Biochemist: The site on this bacterial CoA pyrophosphatase has a helical tryptophan lying near an open strand edge. The target sequence is MNLFEKIELHLGNHQNIIRFGSPLDFRSAATLLPFYEQNGELQIIYIQRAKSFLPDGREAAHSGQIAFPGGKIENGETELEAAIREAEEEINLEEKDFTIVGKLGEFSTHVSGFLTHIFLARIDGEPDLKMCEDEVADIVAVPVDALLDLHRPELDAHNWVNVMKLHYHWQVPMTGKEICIWGMTGRATWCLLEMLNEIGF

The starting binder, a 78-residue miniprotein, is MKIEFLPEIKDGKLTVRLTLEVDGKEVKLSKTTKIKNEKEKKDKIIEILDEFSKHKNEDVKKQAKALAENLDDILKAD

Computed backbone of the complex, before any changes:
Amino acid sequence: MNLFEKIELHLGNHQNIIRFGSPLDFRSAATLLPFYEQNGELQIIYIQRAKSFLPDGREAAHSGQIAFPGGKIENGETELEAAIREAEEEINLEEKDFTIVGKLGEFSTHVSGFLTHIFLARIDGEPDLKMCEDEVADIVAVPVDALLDLHRPELDAHNWVNVMKLHYHWQVPMTGKEICIWGMTGRATWCLLEMLNEIGF
Amino acid sequence: MKIEFLPEIKDGKLTVRLTLEVDGKEVKLSKTTKIKNEKEKKDKIIEILDEFSKHKNEDVKKQAKALAENLDDILKAD
């Protein structure tokens, strides 16, 4: 089997479920985790959320945070439909340019109270990615090999609390920009890297 | 990976649910206790996690202990 067939098979048999907080209060959200191959290297597309501020001038939760494209599920949408819609709205990633490979899992946030459904999308077209300036401050492609170099072998499934506290710090080589992947996005990244290790990537 | 850690307060009671996947099987733990106010929440959760850490399965013991030791960080996580 090629890499994508291995990923598809794995996600068909396994989903990650990381939930904490009150089950009565979860609001549903969905994200797309886009990835592609460039020059023999696998890349993951993240966004940086635009800065946002509360009425009192304090920075809002998740302001400027590294995330996957996504948002709240609207009335009448499935989780997958919401993920696809948000990717087009936020970064102009059109459905014709990718294939859904499967669902990575369901990930909650404690303070903000979301349950987020995350879908892997293989980019197999040539999208013209564009930021929605009101929502997205940057689009960042991160090599999987760079994340694997940061992946901590002492983090282990029997002590997943360390995964909850995980921060991936990475400097974009071309620009020197510093990014940090943490929180729910960090946990989802960790689960993706564990899957890649398990299938022999 | 499957982990659910769901402390919930309802009607003057704190219920802590812990679900883990161990060797492809679910292990579900739940305990309910009376709670007077939000100030007691953290201490009561630690008490319940300490009980869960007495489980016969080593993975369950390790995860319950880790949750208790890092509870402040976990309750702030997003």
């Amino acid at each position: 089997m090629n890499l994508f067939e291995k990923i598809e098979l794995h996600l068909g048999n396994h989903q990650n479920i990381i939930r904490f907080g009150s089950p009565l209060d979860f609001r549903s959200a969905a994200t797309l985790l886009p990835f592609y191959e460039q020059n023999g290297e696998l890349q993951i597309i993240y966004i940086q959320r635009a800065k946002s501020f509360l009425p009192d001038g304090r920075e809002a939760a998740h302001s400027g945070q590294i995330a996957f494209p996504g948002g709240k599920i609207e009335n009448g949408e499935t989780e997958l439909e919401a993920a696809i819609r948000e990717a087009e709205e936020e970064i102009n990633l059109e459905e014709k340019d990718f294939t859904i490979v499967g669902k990575l899992g369901e990930f909650s946030t404690h303070v903000s109270g979301f349950l987020t459904h995350i879908f892997l999308a293989r980019i197999d077209g040539e999208p013209d990615l564009k930021m929605c300036e009101d929502e997205v401050a940057d689009i960042v492609a991160v090599p999987v090999d760079a994340l694997l170099d940061l992946h901590r072998p002492e983090l282990d499934a029997h002590n997943w609390v360390n995964v909850m506290k995980l921060h991936y710090h990475w400097q974009v080589p071309m620009t020197g920009k510093e990014i940090c992947i943490w929180g729910m996005t960090g946990r989802a990244t960790w689960c993706l890297l564990e899957m890649l290790n398990e299938i022999g990537f | 990976m499957k982990i659910e850690f769901l402390p919930e307060i309802k009607d003057g009671k704190l219920t802590v649910r812990l679900t883990l996947e161990v060797d492809g099987k679910e292990v579900k733990l739940s305990k309910t206790t009376k709670i007077k106010n939000e100030k007691e929440k953290k201490d009561k959760i630690i008490e319940i996690l300490d009980e869960f850490s007495k489980h016969k399965n080593e993975d369950v013991k390790k995860q319950a202990k880790a949750l208790a030791e890092n509870l402040d960080d976990i309750l702030k996580a997003d």

How do they meet?

Structural biologist: The binder's first strand pairs with target I17 to G21, its second helix covers target H158 to K165, including that tryptophan, W160, and its tail reaches the loop around target H110. All the structures and outcomes here are computed, not measured. Each variant is compared with the reference, the best design so far.

Biochemist: What does K62E+Q63F do?

Structural biologist: In the binder's helix, K62 forms a salt bridge with target D156, and Q63 hydrogen-bonds to target H158 and W160. The pair is computed to be favorable and becomes the reference. E62 has no lasting partner, while F63 meets target F20. Aromatic packing may outweigh the lost polar bonds, though neither substitution can be credited alone.

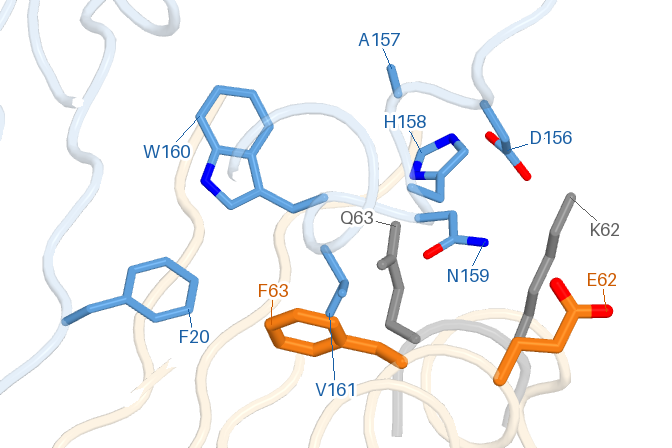
Q63F and K62E near target F20, D156 and W160, with old side chains gray, new ones orange and target residues blue. Each close-up shows one of several predicted models, with close polar atoms joined by dashes; the description keeps to bonds found in a majority of the models.

Biochemist: And I3V+D59E?

Structural biologist: I3, on the pairing strand, lies against target I18, F20 and W160; helical D59 touches target H158. The predicted effect is neutral, so the reference stays. V3 keeps the same partners, and E59 adds a hydrogen bond to H158. Both substitutions preserve the chemistry, which probably explains the tie.

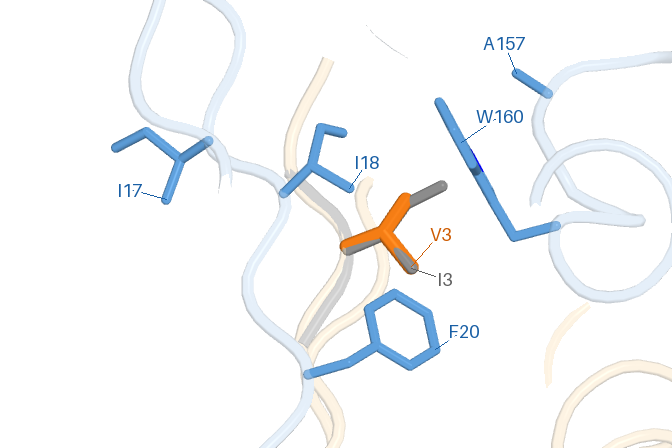
I3V beside target I18, F20 and W160.

Biochemist: What about E62M?

Structural biologist: E62 holds nothing on the target consistently. The variant is a poorer predicted binder and is dropped. M62 does reach target H158, so the contacts don't explain the loss; perhaps this position suits a charged side chain.

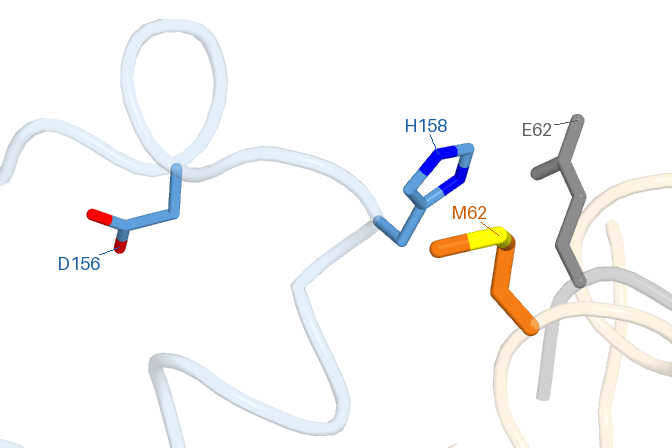
E62M near target D156 and H158.

Biochemist: How does D78K fare?

Structural biologist: D78, the binder's C-terminal residue, touches target H62 and hydrogen-bonds to the backbone of target H110, V111 and S112. The predicted effect is positive, and K78 joins the reference. Its backbone keeps the bonds to target M184 and R187, while its side chain lies along target W182 and bonds to the backbone of target A61. Lysine seems suited to this, with a long aliphatic stem for the ring and an amine for a carbonyl. Binder F5 and P7 also gain contact with target H110.

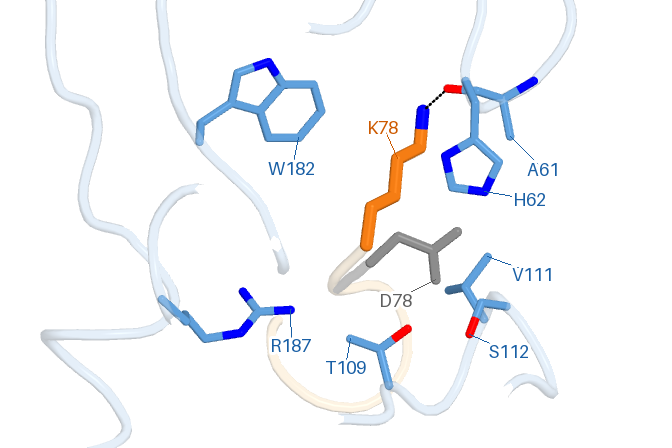
D78K among target A61, H62, S112 and W182.

Biochemist: What happens with L6M+A77Y?

Structural biologist: L6, on the first strand, nestles against target R19, F20 and P23, and the backbone of A77, in the tail, bonds to target T109. The pair is computed to be strongly unfavorable and is discarded. M6 loses F20, and Y77 leans on target H110 and V111, while binder F5 and P7 lose H110. The tyrosine may displace them, but either substitution could be responsible.

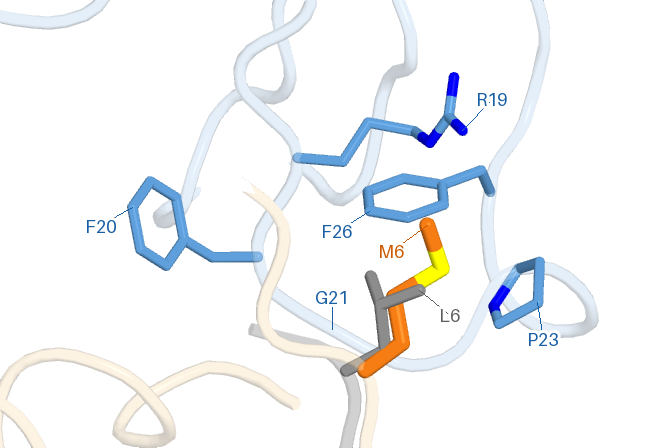
L6M beside target R19, F20 and P23.

Biochemist: And D59T+K78D?

Structural biologist: D59 now hydrogen-bonds to target H158, and K78 holds target A61 and W182. The predicted effect is negative, so both stay. T59 lets go of H158, and D78 returns to the loop around target S112, with binder F5 and P7 again leaving target H110. Either change could contribute.

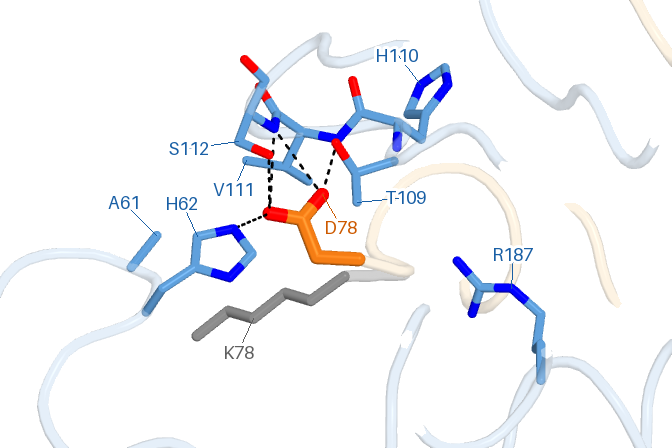
K78D near target A61, H62 and S112.

Biochemist: What about L6F+A77K?

Structural biologist: These replace the leucine against target R19, F20 and P23 and the alanine bonded to target T109. The variant is a much poorer predicted binder and is set aside. The binder shifts position: F6 keeps only P23, K77 just grazes target D25 and V111, and binder M1 leaves target I18 and W160. Extra bulk at either position may unseat the strand.

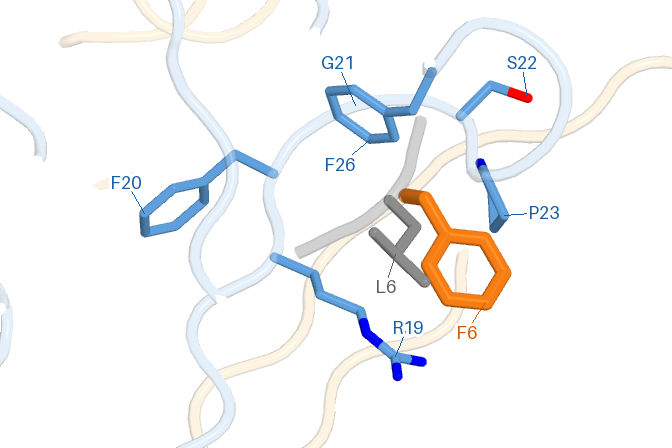
L6F near target R19, F20 and P23.

Biochemist: What does A77F do alone?

Structural biologist: It replaces that same alanine, whose backbone binds target T109. This is computed to be unfavorable, and A77 stays. F77 finds no stable partner, binder F5 loses target H110, and binder L6 loses target F20. The tail apparently has little use for a large ring here.

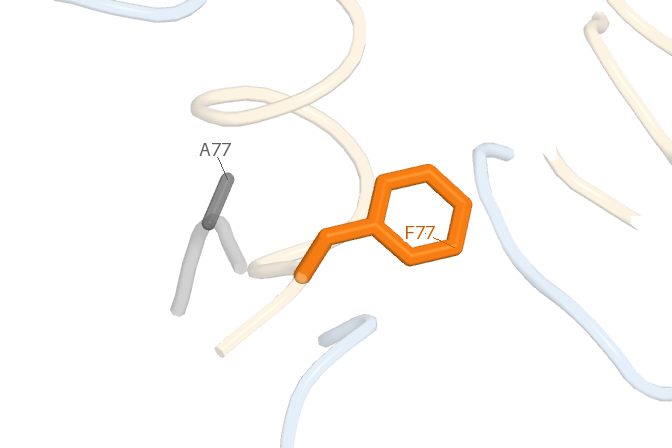
A77F, with the old binder laid onto the new pose and no target residue close enough to draw.

Biochemist: How about F63M+K78D?

Structural biologist: In the reference, F63 only brushes target F20 and W160, while K78 lies along target W182. The predicted effect is strongly negative, and neither is kept. M63 skims target A157 and W160, and D78 resumes its bonds around target S112. The phenylalanine may support the binder's own core, but this pair cannot separate that from losing the lysine.

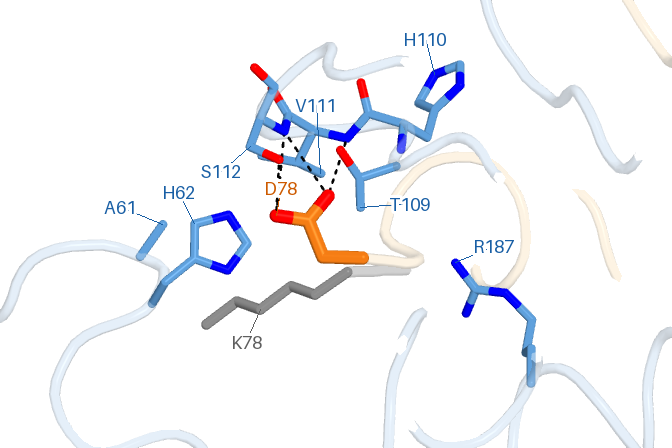
K78D beside target A61, V111 and S112.

Biochemist: And E8S+A66M?

Structural biologist: E8, on the first strand, touches target P23 and L24; A66, in the helix, touches target V161. The variant is a better predicted binder and becomes the reference. S8 sits against target S22 and L24, M66 spans target W160 and V161, and binder L6 gains target F26. Methionine plausibly fills hydrophobic space that alanine cannot, and serine may let the strand settle closer. Their shares are unknown.

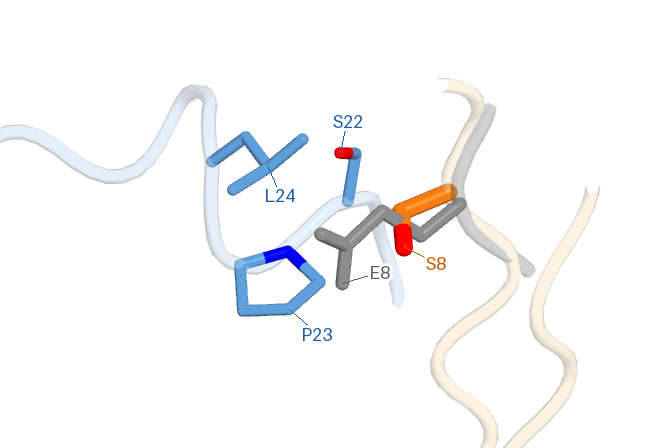
E8S beside target S22, P23 and L24.

Biochemist: What does D73E+K78D give?

Structural biologist: Helical D73 forms a salt bridge with target K165, and K78 still holds target A61 and W182. The predicted outcome is essentially unchanged, so the reference stands. E73 keeps the bridge and touches target V161, while D78 returns to target H62, V111 and S112. Either E73 compensates or the lysine matters less in this background.

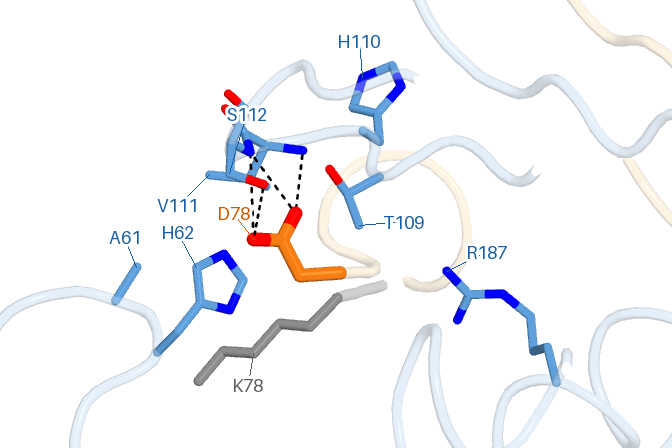
K78D among target A61, H62, V111 and S112.

Biochemist: What about L20P?

Structural biologist: Binder L20, on the second strand, has only a glancing contact with target A157. The substitution is computed to be strongly unfavorable and is rejected. No reliable placement of the binder emerges. Proline lacks the amide hydrogen a sheet needs, so it probably disrupts the fold.

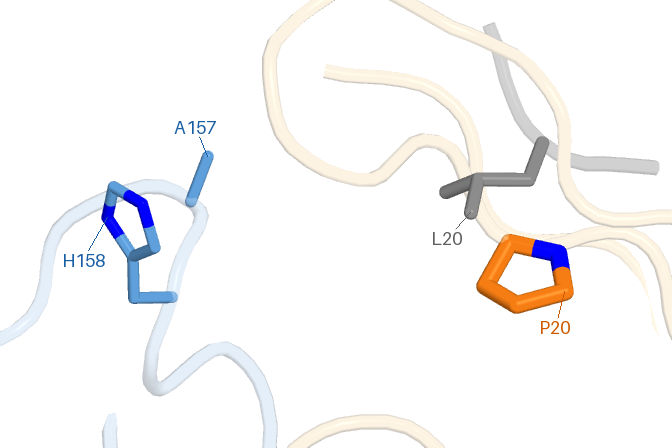
L20P near target A157 and H158.

Biochemist: And V22A?

Structural biologist: Binder V22, on that same strand, has no persistent contact with the target. The variant is a far poorer predicted binder, so valine stays. The binder moves, bringing A22 and binder L20 onto target W160, while binder M1, F5 and L6 lose target I18, H110 and F20, respectively. Valine likely braces the fold that presents the first strand.

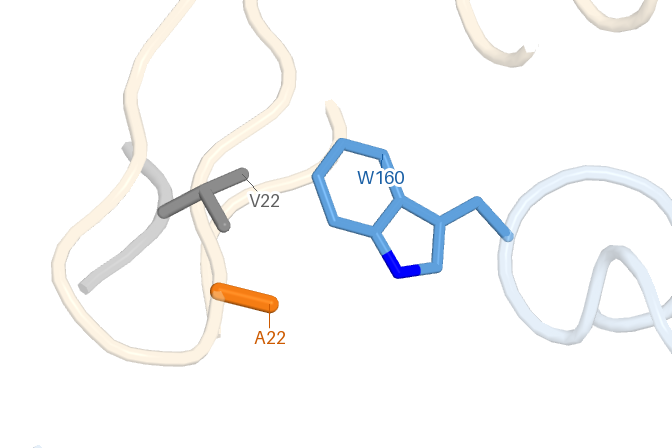
V22A near target W160.

Biochemist: What does L6V do?

Structural biologist: L6 now touches target R19, F20, P23 and F26. The predicted effect is strongly negative, and leucine is retained. V6 meets target G21 and S22 instead, and binder F5 and P7 lose target H110. Valine is probably too short for the hollow. Methionine and phenylalanine also lose F20, though in paired variants, which suggests that leucine's shape matters beyond its hydrophobicity.

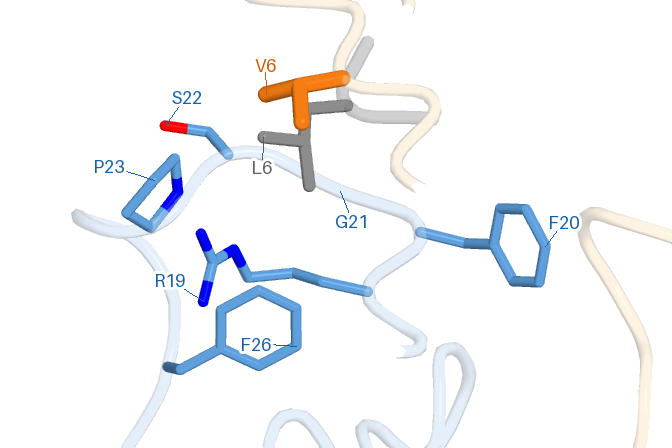
L6V among target R19, F20, G21, S22, P23 and F26.

Biochemist: How does D73E fare by itself?

Structural biologist: D73 pairs with target K165. The substitution is computed to be neutral and isn't adopted. E73 preserves the salt bridge and adds contact with target V161, so either acid seems to serve. That also suggests K78D costs little in this reference, since the pair ties too.

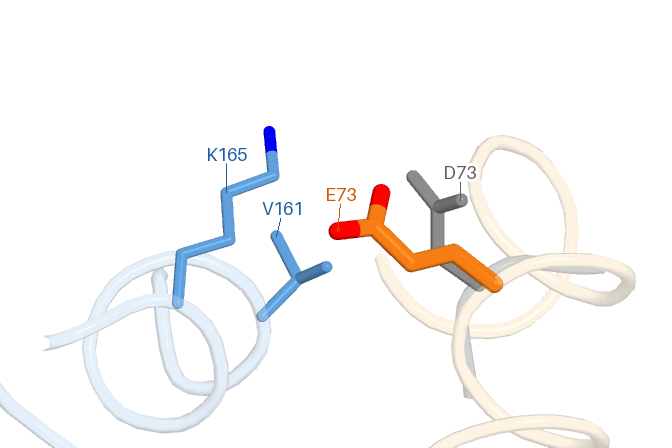
D73E beside target V161 and K165.

Biochemist: And R17L?

Structural biologist: Binder R17, on the second strand, lightly brushes target P23. The variant is a comparable predicted binder, and the reference is unchanged. L17 makes no regular target contact, so the position is probably peripheral.

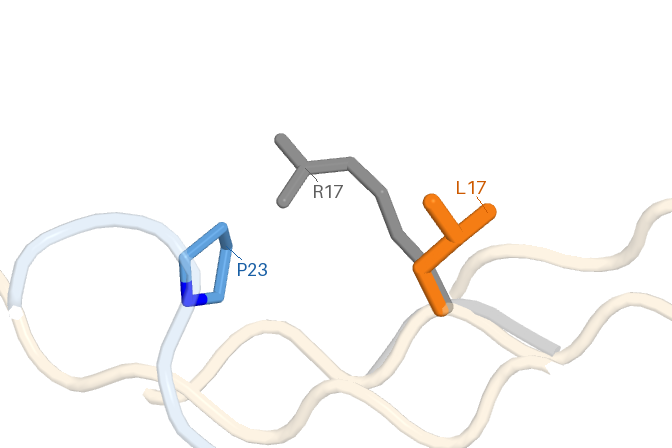
R17L near target P23.

Biochemist: Which design comes out best overall?

Structural biologist: The one carrying E8S+K62E+Q63F+A66M+D78K, a far better predicted binder than the start, with a confidently modelled interface. Its sequence is MKIEFLPSIKDGKLTVRLTLEVDGKEVKLSKTTKIKNEKEKKDKIIEILDEFSKHKNEDVKEFAKMLAENLDDILKAK

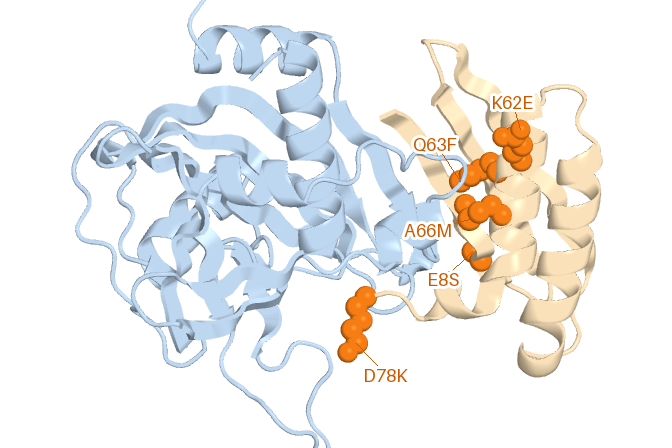
The final complex, with the target pale blue, the binder pale orange and side chains that differ from the start as orange spheres.

Biochemist: So what does this target want from a binder?

Structural biologist: The predictions favor a strand paired with target I17 to G21, with hydrophobic side chains at binder positions 1, 3 and 5 covering target I18, F20 and W160. Leucine at position 6 fits among target R19, F20, P23 and F26.

On the helix, they favor acids at 59 and 73, facing target H158 and K165, and glutamate over methionine at 62. Phenylalanine at 63, methionine over target W160 and V161 at 66, and serine at 8 on the strand all belong to the best design, though each arrives in a pair. The tail's backbone holds target M184 and R187, and lysine at 78 reaches target A61 and W182, with an advantage that seems to depend on the background.

They disfavor replacing L6, putting bulk at 77, and disturbing the second strand with proline at 20 or alanine at 22, even though those two positions scarcely meet the target.